Scientist: The binder covers a mostly helical surface near the N-terminus of 5-formyltetrahydrofolate cyclo-ligase from Entomospira. It is a 65-residue minibinder that presents two helices.

The target sequence is MNLLDSLYSMHSKEILRKKSKASIKDPLPIEHLIHSQLYHEAEYILAYMPLSYEVDISPLLEQVITDQKKLYLPKVVTQTTMIFLAVNDLKKDLQLGSYGIKEPIADLIPWRPSHKQSLILAPALATTTSGYRLGHGGGFYDRFLSSIKNNLPVTIAVTDHSFSSCSFPIESHDIPFSYILTQKNLIHATF

The starting binder is KKTLKELREEFFKRLEEQEKFFEPLIKQLEKSKGLNEKAEEMMKEYIKMRKELDEMLEEILKAMQ

Here is the predicted structure of the unmutated complex.
Amino acid sequence: MNLLDSLYSMHSKEILRKKSKASIKDPLPIEHLIHSQLYHEAEYILAYMPLSYEVDISPLLEQVITDQKKLYLPKVVTQTTMIFLAVNDLKKDLQLGSYGIKEPIADLIPWRPSHKQSLILAPALATTTSGYRLGHGGGFYDRFLSSIKNNLPVTIAVTDHSFSSCSFPIESHDIPFSYILTQKNLIHATF
Amino acid sequence: KKTLKELREEFFKRLEEQEKFFEPLIKQLEKSKGLNEKAEEMMKEYIKMRKELDEMLEEILKAMQ
């Protein structure tokens, strides 16, 4: 890949990130996920605390607890890594974190790979129809997922419907998510 | 005192300007097989446009809070 190809790739991704961040996004209806077989079978739900430019999944977080499933939320632990911690109470178990977002308090039990069926809901500024995710550039989800050797959670990219069939450069190391969840549907990504 | 709607409209207008500037920049870089004075000046302007868009986006995100 030459310098011009790298500039095209960087430009294309940055423009799309900015478009997505600046756009109005409706909250996620919970029904598409909670009525799915994926959700019924799942015992552990790794999710996220929505930033202002991410799809708002707050009602889903409440529903996971109501359904007596294990909810895990991310905490940044270095400039490059995050862990997921068990949250039982969205008011008591959260604090304001280093990126201006609520995060779990320190004393909570970390998620670890196990035989328990798990879902991970990762925010995406955009996706391709084949499940590639455009993040905000920090690489936290990519590194977290690549660190899991066994019993990888079922991967669900959460994006605004209008950004769910975008085109952007794919790196050779990018691993696509299996499902795309938007305000309109939950679909299996296609190759 | 601009509304969020006005901030978004200005942002997308400036983003369109950056996209229109990008293609001539790439053509200049291809023609010169790298940097010369014109390509360097265009690259500086491109970087300035990116910085201005980032500042405008931050204003939008702050207003969304």

Colleague: The structures and binding effects are all predictions and may be mistaken. Each step is compared with the parent, the best design up to that point.

Scientist: Does L15E, in the binder's first helix, improve complementarity with the target?

Colleague: No, predicted binding worsens, so the parent stays. Leucine rests against the target's I15 and K19. Glutamate keeps those contacts and forms a salt bridge with K19, but that probably doesn't repay the cost of putting a charge beside nonpolar I15.

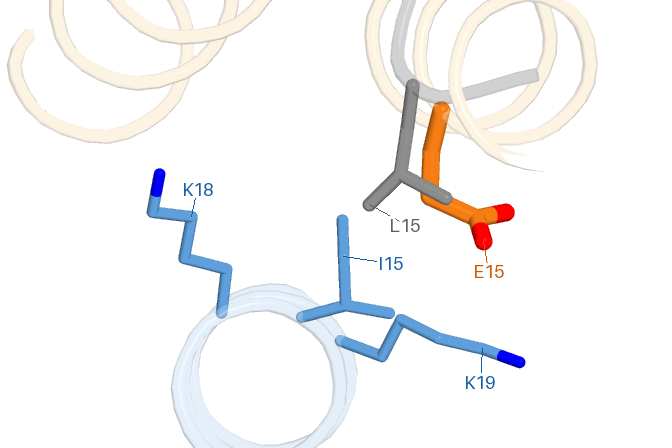
Binder L15E beside target I15, K18 and K19, with the old side chain gray, the new one orange and target residues blue. Throughout, dashed lines are the polar contacts of just the one model drawn; the discussion ignores those that don't recur across predictions.

Scientist: Does I26M, farther along that helix, improve binding, or is it a liability?

Colleague: It improves predicted binding and becomes the parent. Isoleucine reaches only the target's L7, while methionine also meets L4 and Y8. Its longer, flexible side chain seems to suit this hydrophobic patch. Elsewhere, binder L15 reaches target K18 and binder R50 forms a salt bridge with target E14, though binder I60 leaves target A22.

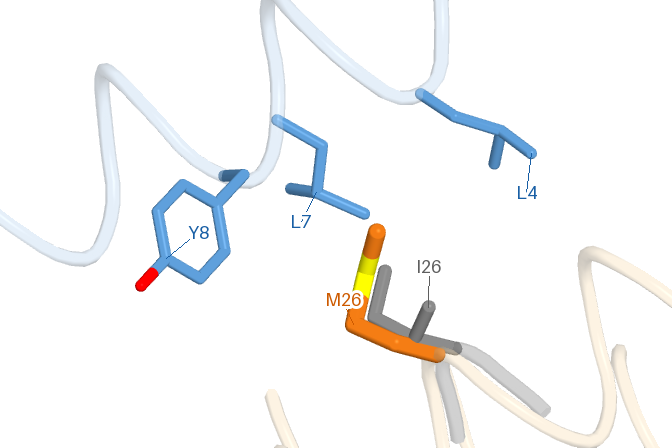
Binder I26M with target L4, L7 and Y8.

Scientist: How does F12R stack up against the new parent?

Colleague: Behind it in predicted binding. The first-helix phenylalanine lies against the target's K19 and A22, whereas arginine finds no lasting contact. The substitution likely gives up useful nonpolar cover while bringing a positive charge near a lysine.

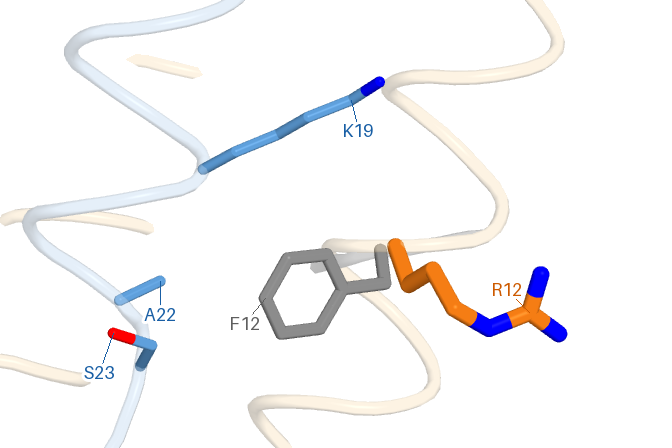
Binder F12R near target K19, A22 and S23.

Scientist: Is the fit any better with R8K/L29M/Y46G/R50N, spread over both helices?

Colleague: No, predicted binding is far worse, and the binder can't be placed reliably. In the parent, R8 hydrogen-bonds to the backbone of target A22 and touches I24, L29 meets target L4, Y46 hydrogen-bonds to target H11, and R50 pairs with target E14. Glycine may also loosen the second helix, but no one substitution can be blamed.

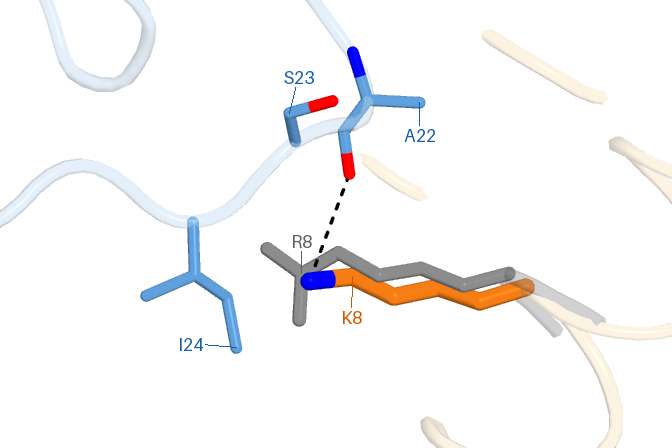
Binder R8K with target A22, S23 and I24.

Scientist: Is L57R, in the second helix, a help or a liability?

Colleague: A large liability in the prediction, leaving no trustworthy bound structure. Leucine nestles among the target's K18, K21 and A22. Lysines have nonpolar stems that a leucine can lie against, whereas arginine probably crowds the spot and repels their positive tips.

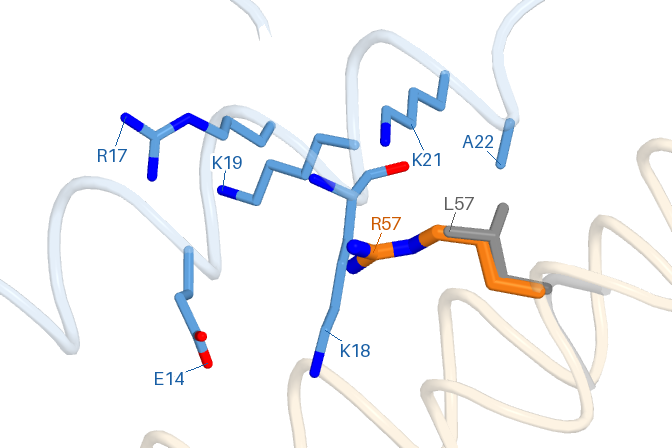
Binder L57R, overlaid on the parent's pose, with target E14, R17, K18, K19, K21 and A22.

Scientist: Where does F11Y/Y46Q/L61V/M64I stand against the parent?

Colleague: Far behind in predicted binding, with its placement uncertain. The parent's F11 covers target K18 and A22, Y46 meets target H11, and L61 and M64 touch the target's loop residues Y53 and S52. Added polarity, a lost ring or beta-branched residues in a helix could each contribute.

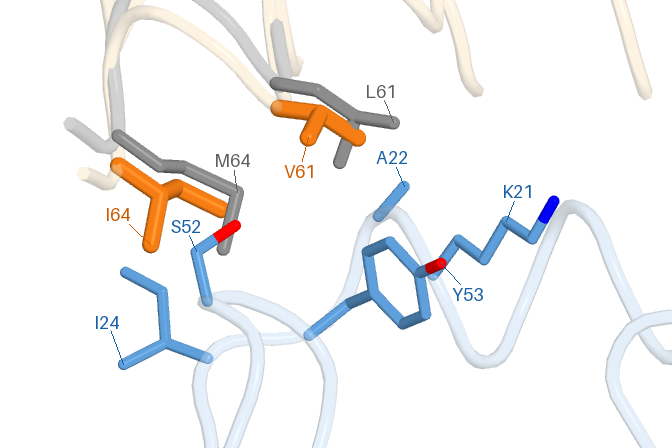
Binder M64I and L61V near target K21, A22, I24, S52 and Y53.

Scientist: Does Y46F alone improve complementarity?

Colleague: No, modelled binding worsens. The ring still sits against the target's H11, but without the hydroxyl it can't make the hydrogen bond. That may be the cost here, although binder F22 also loses target L7 and binder L15 loses target K18.

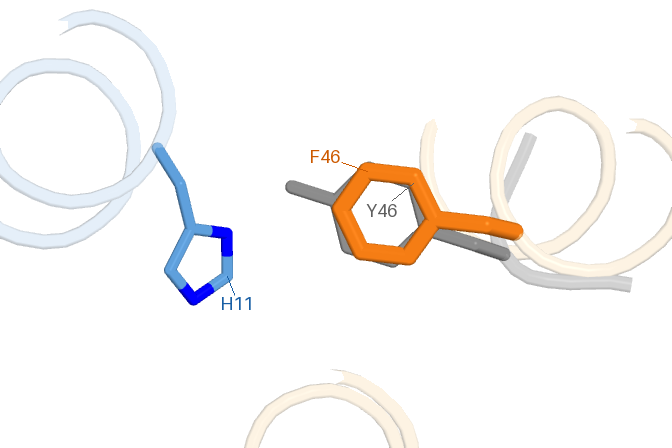
Binder Y46F with target H11.

Scientist: With M26 in place, does L15E help or hurt?

Colleague: It hurts predicted binding again. Leucine in this parent touches the target's I15, K18 and K19. Glutamate loses K18 and this time makes no salt bridge with K19, which supports the idea that a carboxylate suits the spot poorly.

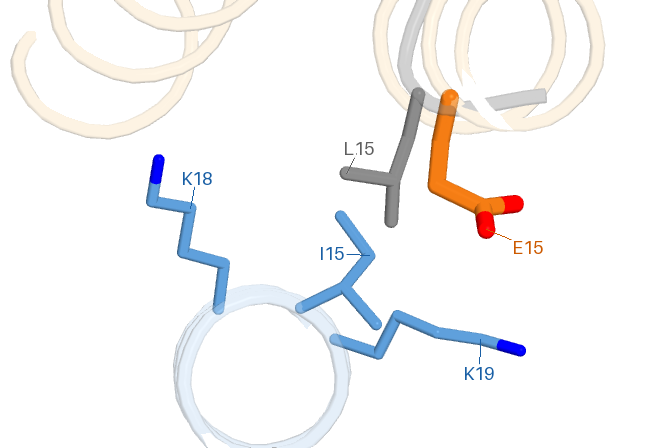
Binder L15E with target I15, K18 and K19.

Scientist: How does R8I, early in the first helix, compare with the parent?

Colleague: Roughly level in predicted binding, so it isn't carried forward. Isoleucine keeps the contact with target I24 but loses the hydrogen bond to A22's backbone. The bridge from binder R50 to target E14 goes too, so neither polar contact looks essential.

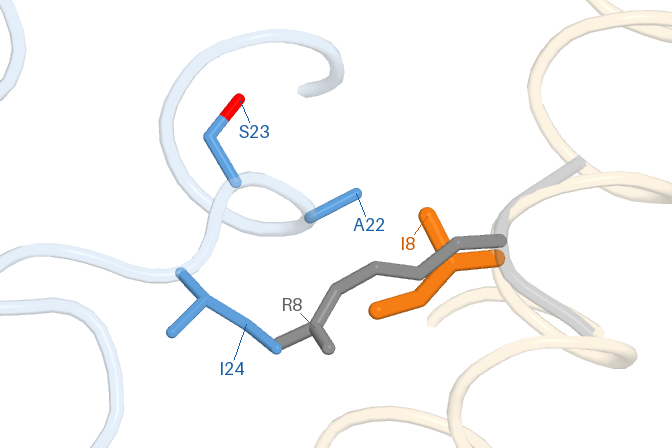
Binder R8I with target A22, S23 and I24.

Scientist: Does R8Y make a better fit there?

Colleague: No, computed binding is far worse. Tyrosine touches target A22, but loses both the backbone hydrogen bond and the contact with target I24. Since isoleucine keeps I24 and holds level, that contact may be what matters, or the rigid ring may simply fit badly.

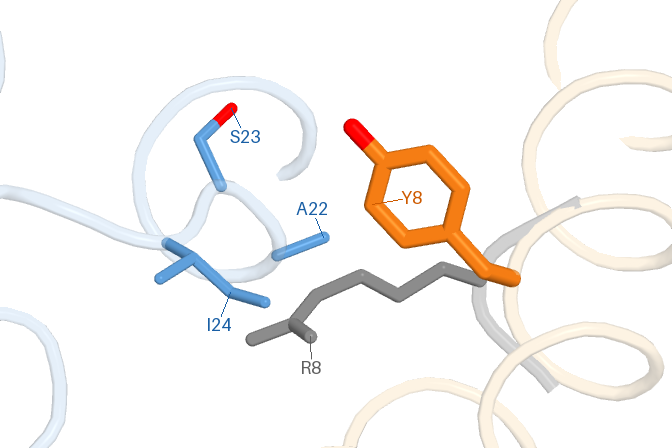
Binder R8Y with target A22, S23 and I24.

Scientist: Is F11S an asset or a liability?

Colleague: A severe predicted liability, with no dependable binding arrangement. The first-helix phenylalanine spans the target's K18 and A22. Serine is small and polar, so it presumably leaves that surface uncovered.

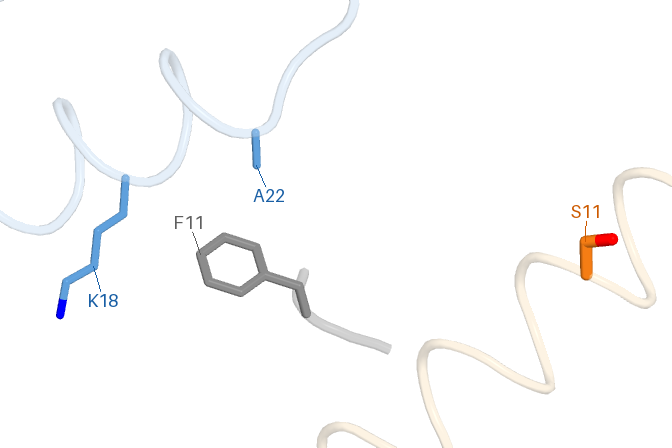
Binder F11S, overlaid on the parent's pose, with target K18 and A22.

Scientist: How does R8A/E19Q/L29K/Y46N measure up?

Colleague: Far behind the parent in the prediction, and its position on the target is unresolved. It strips away the side chains that meet target A22, I24 and H11, and puts a charge where leucine meets target L4. Binder E19 only grazes target H11 and I15 in the parent. The individual costs can't be separated.

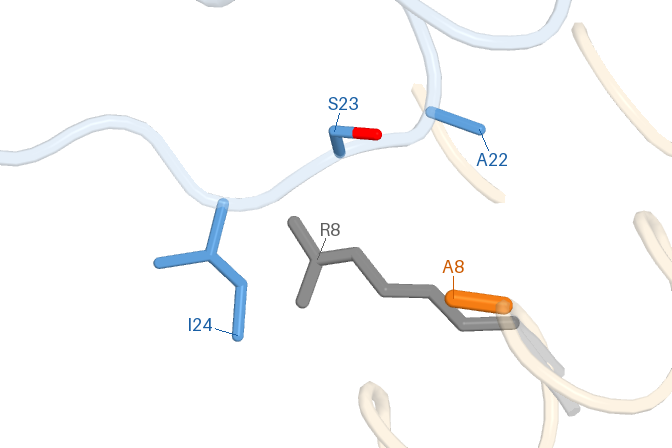
Binder R8A, overlaid on the parent's pose, with target A22, S23 and I24.

Scientist: Does K1S/L15A/K33G/Y46F improve complementarity?

Colleague: Yes, predicted binding improves, and this becomes the parent. Binder positions 1 and 33 are in loops, with no persistent target contact before or after. Alanine at 15 loses target K18 and only brushes I15 and K19, while F46 stays against target H11 without the hydrogen bond. Binder F11 gains target K19, and binder I60 regains target A22.

Alanine may let the helix settle differently, but the contacts don't clearly explain the gain, and no substitution earns the credit alone. Y46F by itself is predicted to hurt, so context seems to matter.

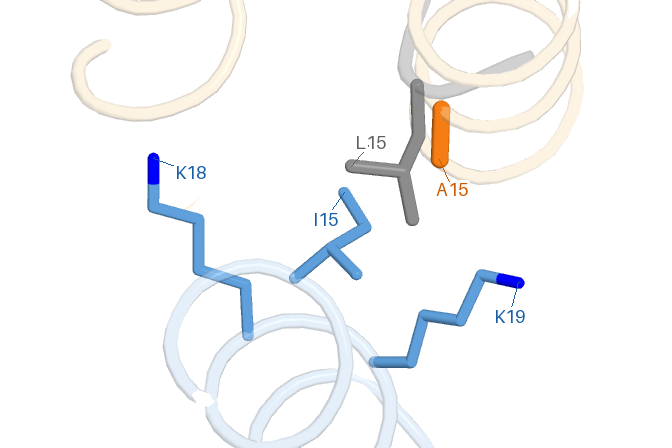
Binder L15A with target I15, K18 and K19.

Scientist: Does F22E, in the first helix, benefit binding or harm it?

Colleague: It harms predicted binding greatly. Phenylalanine sits among the target's L7, Y8 and H11, while glutamate loses L7 and only skims the others. Binder Q18 also loses target H11, and binder E23 loses its hydrogen bond to target Y8. The ring probably anchors this end of the interface.

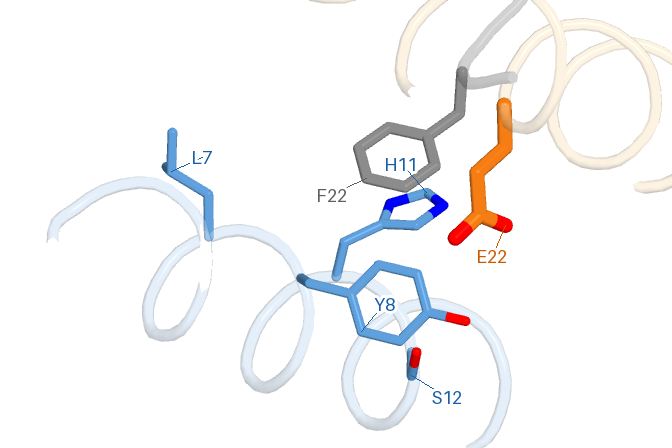
Binder F22E with target L7, Y8, H11 and S12.

Scientist: How does P24K/F46Y/R50M/M64K fare against the parent?

Colleague: About level in predicted binding, so the parent stays. Binder position 24 stays clear of the target, and Y46 restores the hydrogen bond to target H11. M50 trades the salt bridge with target E14 for contact with K18, removing a positive charge near that lysine. K64 leaves target S52 and hydrogen-bonds to the backbone of K21 and S23. Meanwhile, binder E23 and M26 lose target Y8, and binder Q18 loses target H11. Gains and losses may cancel.

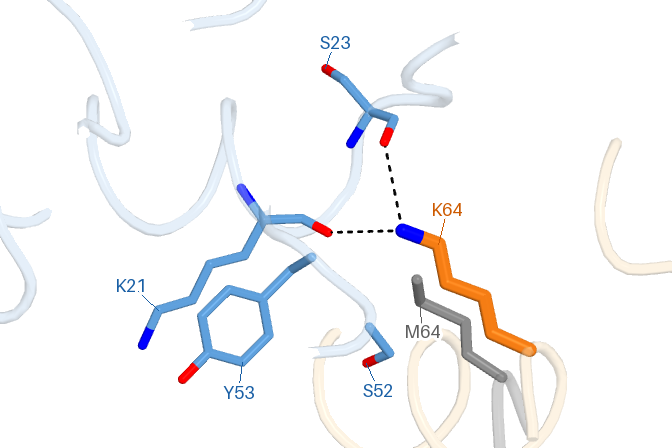
Binder M64K with target K21, S23, S52 and Y53.

Scientist: Does F12H/L53W/L57D/M64S improve the fit?

Colleague: No, predicted binding is far worse, and no credible complex emerges. Binder F12, L57 and M64 all become more polar, where they had covered the target's K18, K19, K21, A22 and S52. L53, which only lightly meets target I15 and K18, becomes much bulkier. Aspartate might seem a match for the lysines, but this combination shows no sign of that and can't test it separately.

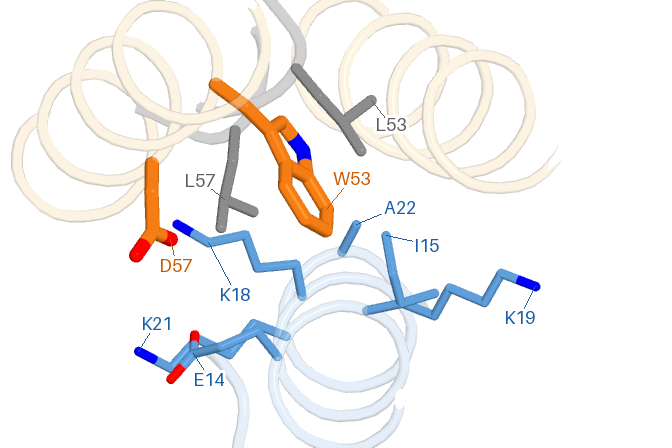
Binder L57D and L53W, overlaid on the parent's pose, with target E14, I15, K18, K19, K21 and A22.

Scientist: Which design comes out best overall?

Colleague: The one carrying K1S/L15A/I26M/K33G/Y46F. It is predicted to bind better than the start, with a confidently modelled interface.

Its sequence is SKTLKELREEFFKRAEEQEKFFEPLMKQLEKSGGLNEKAEEMMKEFIKMRKELDEMLEEILKAMQ

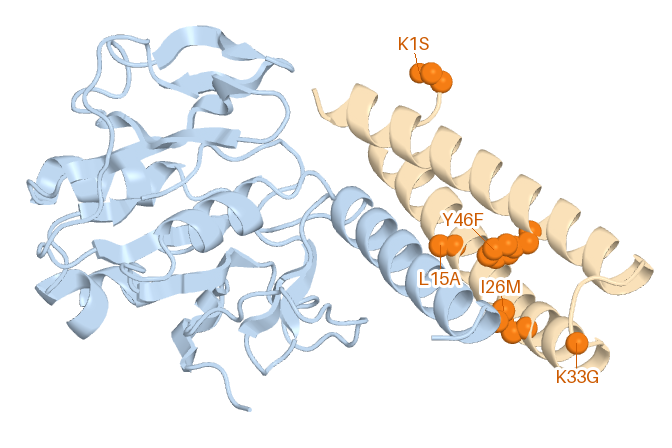
The final complex, with the target pale blue, the binder pale orange and side chains that differ from the start as orange spheres.

Scientist: So what does this target want from a binder?

Colleague: The predictions favor nonpolar cover at both ends of the target helix. Over the target's L4, L7, Y8 and H11, that means phenylalanine at binder position 22 and methionine at 26, with an aromatic ring at 46 beside H11. Over the target's K18, K19, K21 and A22, it means phenylalanines at binder positions 11 and 12 and leucine at 57. Position 8 accepts arginine or isoleucine, both reaching target I24, and position 15 accommodates leucine or, in combination, alanine.

The predictions argue against tyrosine at 8, serine at 11, arginine at 12 or 57, and glutamate at 15 or 22. Even where the target is rich in lysine, they favor covering the nonpolar stems, and an added salt bridge or hydrogen bond is no guarantee of a gain.